Substitutions in a minibinder against tubulin-specific chaperone A

The binder covers a helical, largely hydrophobic surface of tubulin-specific chaperone A from Spirurina, where leucine, isoleucine and methionine side chains lie between polar neighbors. It has 90 residues and rests its second and third helices against this surface. No binding measurements enter this account; every structure and effect is predicted.

The target sequence, possibly one domain of the protein, is: MTSESVLKLVGIKTGVVKRLYKELAAYEKEVEKETVELEKLKTESSSDEFRIKKQAELLQLVDSNMILLEGTDQLNAAMEQINAKISSN

The starting binder is: SMIDRLLDEVEKLLEKFESLVDELASGKAGPGAEEKIAKSMKKLVSAIIKTYRRMMRTGKASAKQIKRLARLMARALDRMMQVLDILDNQ

Computed backbone of the complex, before any changes:
Amino acid sequence: MTSESVLKLVGIKTGVVKRLYKELAAYEKEVEKETVELEKLKTESSSDEFRIKKQAELLQLVDSNMILLEGTDQLNAAMEQINAKISSN
Amino acid sequence: SMIDRLLDEVEKLLEKFESLVDELASGKAGPGAEEKIAKSMKKLVSAIIKTYRRMMRTGKASAKQIKRLARLMARALDRMMQVLDILDNQ
């Protein structure tokens, strides 16, 4: 029996789930921040408002993409372990 | 949208995978259950990665779509961890 294997399993689940929920919490805080910035932008031209909103959306996508990329890595790692276990039986 | 259709397919594959995991966990799985799980898992993970790559390639995923994929990933990983736990206790 390998305690390292058990720790890796816990680490995969804890890390990915915590990371995904951290991204959700960060999204909620970014929405609050954008609400304040939107009030500021309402005193400017509509074309500036559109460009600033699109930039904020792109920044959120970049951050979320990093989280999703980590998720795909964890899914691949878990799949490799499952396949190895099935093959060793 | 195309991303929504991919997300729907991921969810459908996840429900199938979860059903197979439920059978394994209950002790009611018959011969070949591990091979069925491996096959279902491969399809599910492939669909998740395909959806992720489509989001990156197009740059058009909404915050809702990204959040939905993240939730589907978390569900999938939870169930895969359950499978590992079951296999470790055999």
């Amino acid at each position: 029996m390998t305690s390292e294997s058990v720790l890796k399993l816990v680490g995969i689940k804890t890390g990915v789930v915590k990371r995904l929920y951290k991204e959700l919490a960060a999204y909620e805080k970014e929405v609050e921040k954008e609400t304040v910035e939107l009030e500021k932008l309402k005193t400017e031209s509509s074309s500036d408002e559109f460009r600033i909103k699109k930039q904020a959306e792109l920044l959120q996508l970049v951050d979320s993409n990093m989280i999703l990329l980590e998720g795909t890595d964890q899914l691949n790692a878990a799949m490799e372990q499952i396949n190895a276990k099935i093959s060793s039986n | 949208s195309m991303i929504d259709r991919l997300l729907d397919e991921v969810e459908k594959l996840l429900e199938k995978f979860e059903s197979l995991v439920d059978e394994l966990a209950s002790g009611k799985a018959g011969p070949g259950a591990e091979e069925k799980i491996a096959k279902s898992m491969k399809k599910l993970v492939s669909a998740i990665i395909k959806t992720y790559r489509r989001m990156m390639r197009t740059g058009k995923a909404s915050a809702k779509q990204i959040k939905r994929l993240a939730r589907l990933m978390a569900r999938a990983l939870d169930r895969m961890m359950q499978v590992l736990d079951i296999l470790d206790n055999q």

Each mutant is made from, and compared with, the best design so far, called the incumbent. Substitutions are always in the binder, and those made together share a single outcome.

1. Note on E34T + A76F + D78W + Q90N: predicted affinity falls sharply. Binder E34 originally rests against target I86, while the other three positions only graze the target. The mutant cannot be placed reliably, so its contacts are unknown. Two new aromatic rings may be too bulky for the edge of the interface.

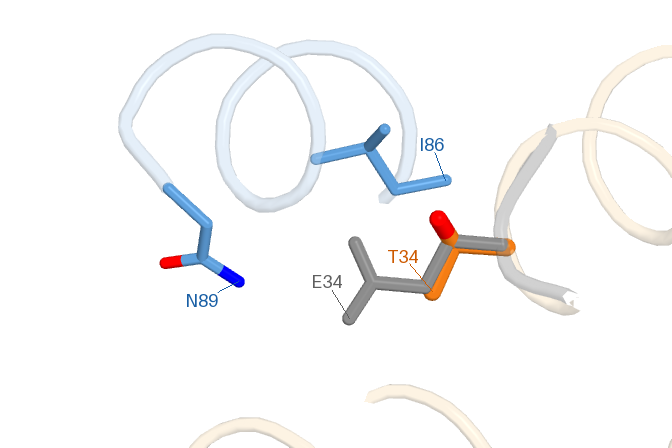
E34T near target I86 and N89, overlaid on the earlier pose, with the old side chain gray, the new one orange and target residues blue. These views use one predicted model apiece and draw its polar contacts as dashes; some don't hold up in repeat predictions, and the text doesn't count them.

2. The predicted outcome of E34H + K42Y + A76L is a less stable complex. Binder K42 and A76 start in light contact with target M79 and L75, respectively, and both become larger. Extra bulk could fill a gap or force the helices apart, but the mutant's placement is too uncertain to tell.

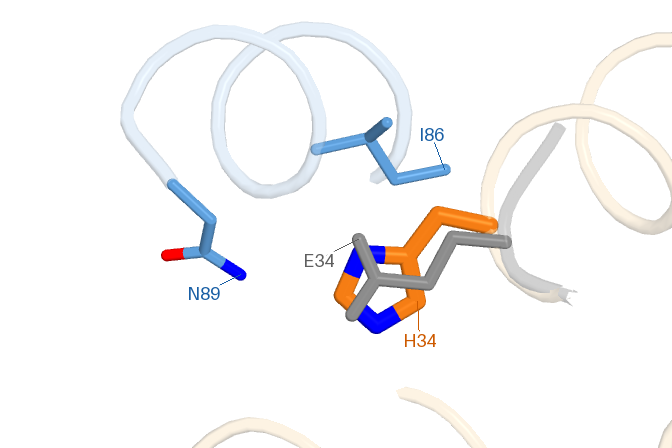
E34H overlaid on the earlier pose, beside target I86 and N89.

3. In our computational screen, M41W + Y52W + L69T + D78W is predicted to weaken binding greatly. In the incumbent, M41 lies against target M79 and I82, Y52 covers target L68, L69 and T72, and the binder's own L69 meets target L68. No dependable pose emerges. Rigid tryptophans may fit these sites poorly, and threonine offers less hydrophobic surface than leucine.

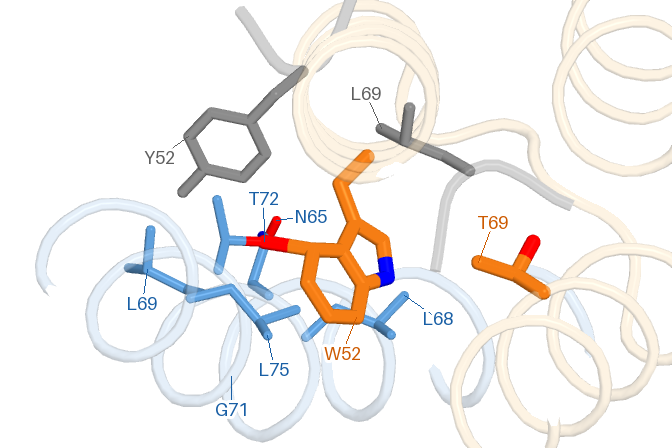
Y52W and L69T with target N65, L68, L69, T72 and L75.

4. Note on E34G + E35D: predicted affinity drops. Without a side chain, binder position 34 keeps only a trace of its contact with target I86, and position 35 has no lasting contact before or after. Glycine and aspartate also favor helices less than glutamate does, so helix 2 itself may suffer.

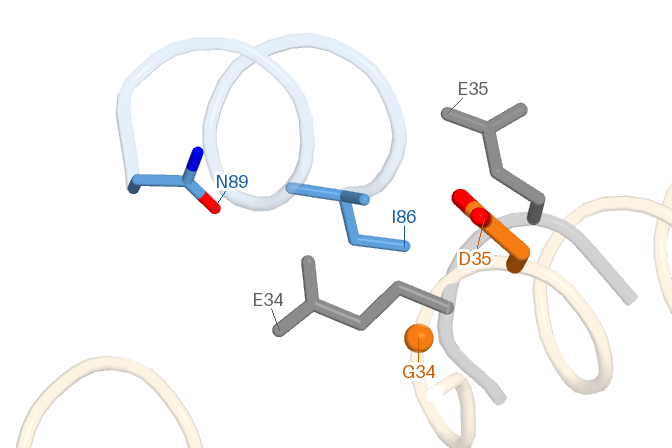
E34G and E35D, with target I86 and N89.

5. The modelled outcome of A70F + L77M + M81D is a strongly destabilized complex, with no trustworthy pose. Binder L77 starts against target V16, Q74 and L75, and M81 against target L9 and K13. Aspartate is a poor partner for leucine, and phenylalanine may crowd target L68, which A70 only brushes.

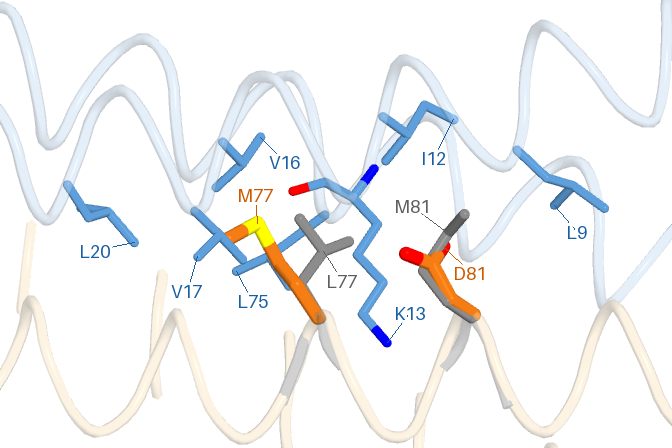
L77M and M81D overlaid on the earlier pose, near target L9, K13, V16 and L75.

6. In the screen, A38T + I66E + A74L + L77R is predicted to weaken binding severely. The mutant's position on the target is unresolved. Two hydrophobic binder residues become charged: I66, which meets target L61, S64 and L68, and L77, which meets target V16, Q74 and L75. Burying charge beside leucines costs hydration, a plausible source of the loss.

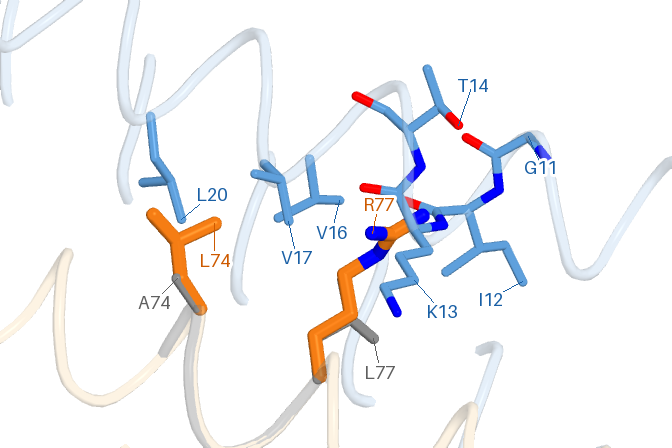
L77R and A74L overlaid on the earlier pose, near target K13, V16, V17 and L20.

7. Note on L69V + M73Q + L87I: predicted affinity is far lower, and no reliable pose is found. Binder M73 lies over target L68, G71 and L75, where glutamine's amide may lack hydrogen-bond partners. The two leucines, which contact target L68 and K85, give way to beta-branched residues that suit helices less well.

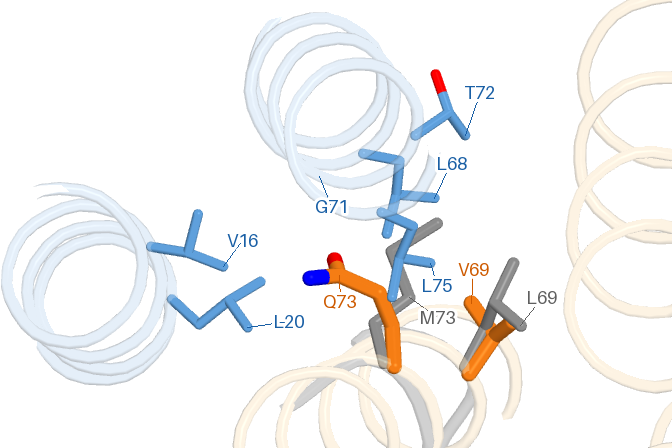
M73Q and L69V overlaid on the earlier pose, near target L68, G71, T72 and L75.

8. The predicted outcome of E34K + A70E is a more stable complex. Binder K34 keeps the contact with target I86, while E70 reaches target I67, where alanine only grazed target L68. Long charged side chains can lay their carbon stems on a hydrophobic edge and leave their tips in water, which may explain the gain. The pose also shifts, so the benefit need not be local. This mutant becomes the incumbent.

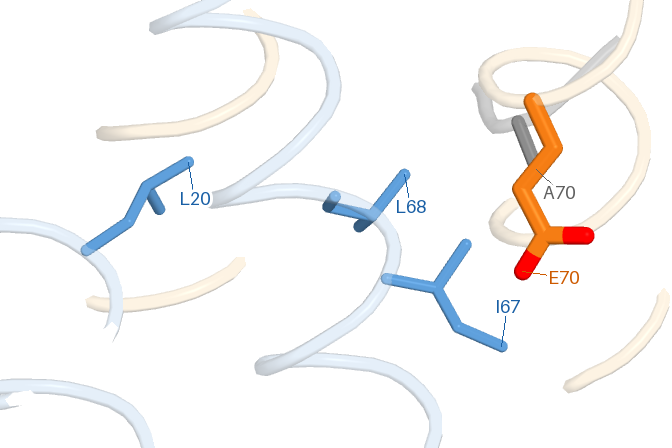
A70E with target L20, I67 and L68.

9. In the screen, V83R + L84K + D85S is predicted to weaken binding greatly. Binder V83 and L84 both cover target I82, and L84 also meets target Q81 and K85. The mutant cannot be positioned with confidence. Its two new positive charges probably suit neither the isoleucine nor the nearby lysine.

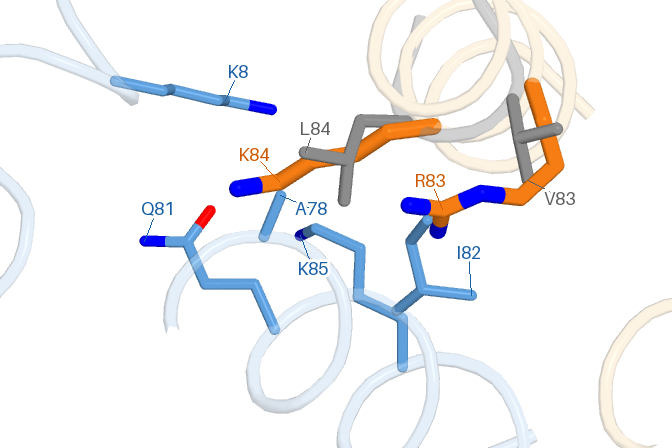
L84K and V83R overlaid on the earlier pose, near target Q81, I82 and K85.

10. Note on L69V + E70D: predicted affinity falls steeply. Binder V69 still meets target L68, but D70 almost loses target I67. A hydrogen bond from binder Y52 to target N65, present in the incumbent, also disappears. Each side chain is just one carbon shorter, which suggests that reach matters here even when chemical character is conserved.

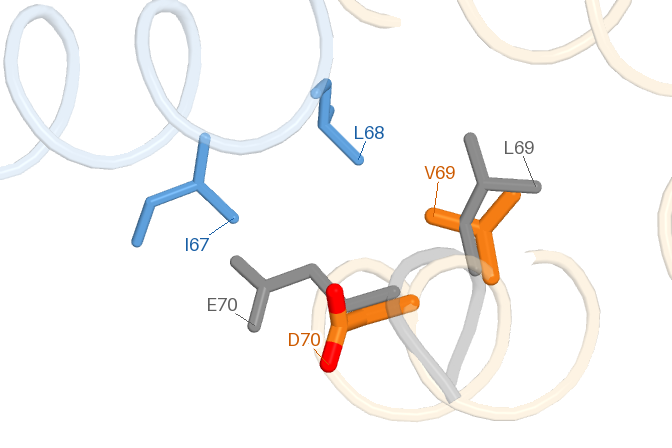
E70D and L69V with target I67 and L68.

11. The computed outcome of V45I + E70V + M81T + D85Y is a less stable complex. Binder I45 retains target L75 and M79, but the pose moves, and V70 trades target I67 for L24 and L68. Binder T81 picks up target V10 and K13, and binder K67 and A74 gain contacts around target Y21, L24 and E28. These additions do not explain the loss; new contacts alone are no proof of a better fit.

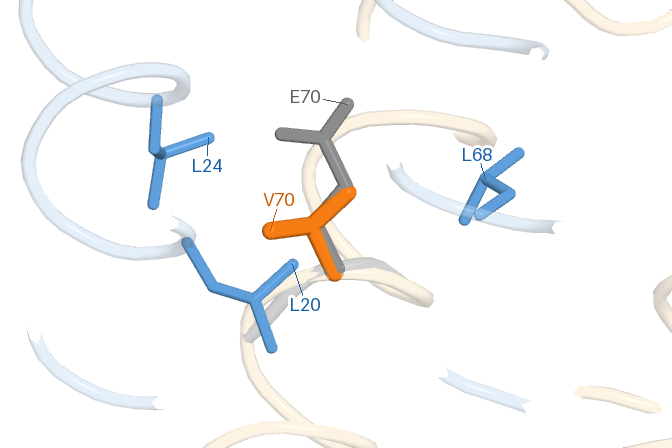
E70V with target L20, L24 and L68, the old binder overlaid on the new pose.

12. In the screen, I49V + Y52H + I66H + M73A is predicted to strengthen binding. Binder V49 keeps target T72, and H52 preserves the hydrogen bond to target N65 while letting go of T72. Binder H66 exchanges target L68 for L61 and adds a hydrogen bond to target S64. A73 surrenders nearly all of methionine's contacts, and binder M56 loses target N65. Histidine plausibly suits this mixed patch because its ring can both cover leucine and bond to polar groups, while smaller neighbors may let the helices settle. All four substitutions enter the incumbent.

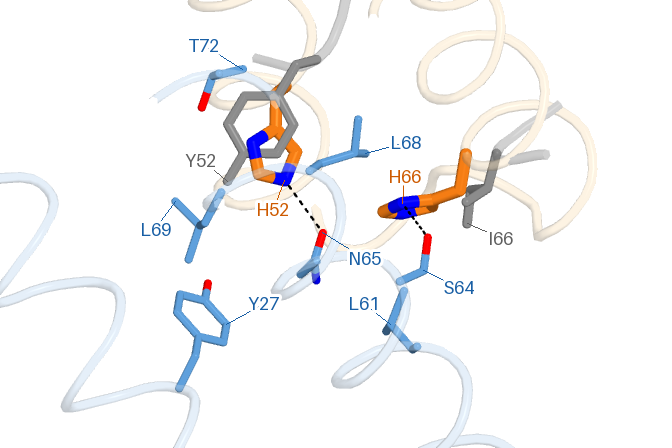
Y52H and I66H with target L61, S64, N65, L68 and L69.

13. Note on R53S + A73W: predicted affinity is much lower. Binder W73 lies against target G71 and L75 and hydrogen-bonds to the G71 backbone, S53 skims target E23, and binder M56 gains target E23 and N65. However, binder E70 loses target I67 and binder L77 loses target Q74. The large ring may act as a wedge, gaining contacts at its neighbors' expense.

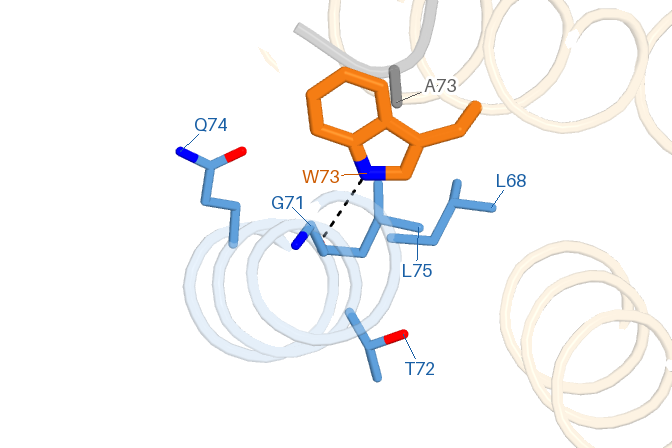
A73W with target L68, G71, T72, Q74 and L75.

14. The predicted outcome of K34Q + M41Y + H52Y + L84R is a greatly destabilized complex, with no credible pose. All four binder positions contact the target in the incumbent. Both M41 and L84 cover target I82, so a rigid ring and a positive charge arriving together may disrupt that patch.

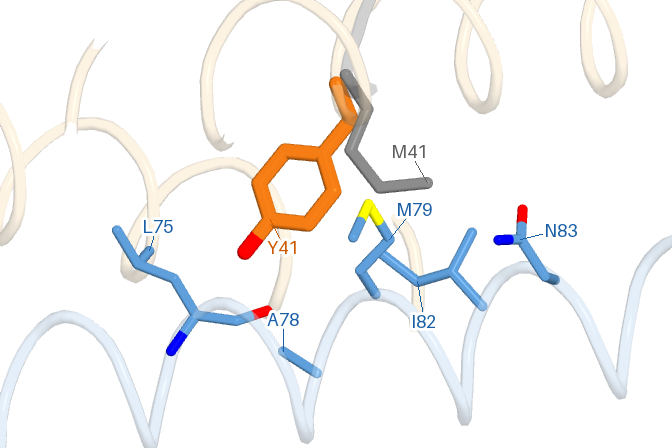
M41Y overlaid on the earlier pose, near target M79, I82 and N83.

15. In the screen, M56Q + A63L + M80L is predicted to strengthen binding. Binder position 56 swaps nonpolar contact with target Y27 and L69 for hydrogen bonds to target E23 and Y27, and binder R53 forms a salt bridge with E23. Binder L63 reaches target Q60, which alanine did not, while L80 keeps target L75, A78 and I82 but loses M79. The new polar network is a likely contributor, although no substitution is tested alone. This mutant takes over as the incumbent.

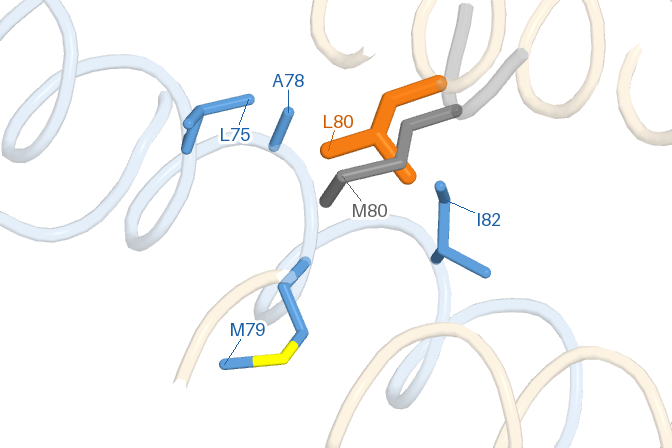
M80L with target L75, A78, M79 and I82.

16. Note on A38S + M41Y: predicted affinity declines. Binder S38, like alanine, only brushes target N83 and I86. Y41 keeps target M79 and I82 and adds a hydrogen bond to target N83, so the contacts do not account for the result. Every mutant with an aromatic residue at 41 has lost ground, hinting that flexible methionine fits better.

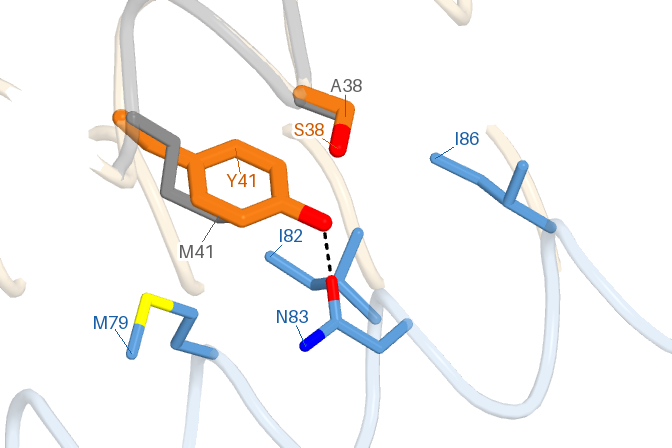
M41Y and A38S with target M79, I82, N83 and I86, the old binder overlaid on the new pose.

17. The modelled outcome of R53Y + L63M + L69M + L84M is a far less stable complex. Binder Y53 gives up the salt bridge with target E23 and lies against target V16, R19 and L20. The methionines keep most of the leucines' contacts, though M63 adds target L61 and M84 exchanges target K85 for A78. Losing the ion pair may matter, as may the cost of ordering three flexible side chains.

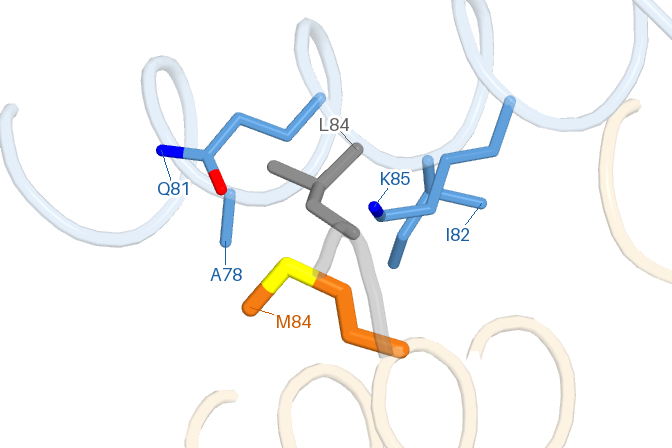
L84M with target A78, Q81, I82 and K85.

The best design overall is mutant 15, carrying E34K + I49V + Y52H + M56Q + A63L + I66H + A70E + M73A + M80L. It has a confidently modelled interface and is predicted to bind far better than the starting design.

Its sequence is: SMIDRLLDEVEKLLEKFESLVDELASGKAGPGAKEKIAKSMKKLVSAIVKTHRRMQRTGKASLKQHKRLERLAARALDRLMQVLDILDNQ

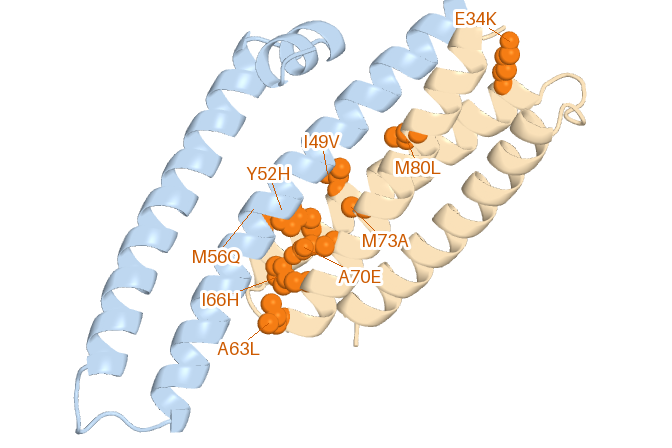
The final complex, with the target pale blue, the binder pale orange and the side chains that differ from the start as orange spheres.

The predictions favor an aliphatic core over target L75, M79 and I82, supplied by binder M41, V45, I48, L77, L80, V83 and L84, with binder L69 on target L68 and V49 on target T72. Around it, they favor matched polar groups: binder H52 for target N65, H66 for S64, Q56 for E23 and Y27, R53 for E23, and D88 for K85. Long side chains suit the edges, with binder K34 on target I86, L63 on Q60, and E70 on I67 and L68, where it also hydrogen-bonds to target S64 in the final model.

The predictions disfavor charges at binder positions 66, 77, 83 and 84, aromatic rings at 41 and 73, shorter side chains at 69 and 70, and loss of the arginine at 53. Since every mutant combines substitutions, these preferences are inferences from patterns, not effects established one residue at a time.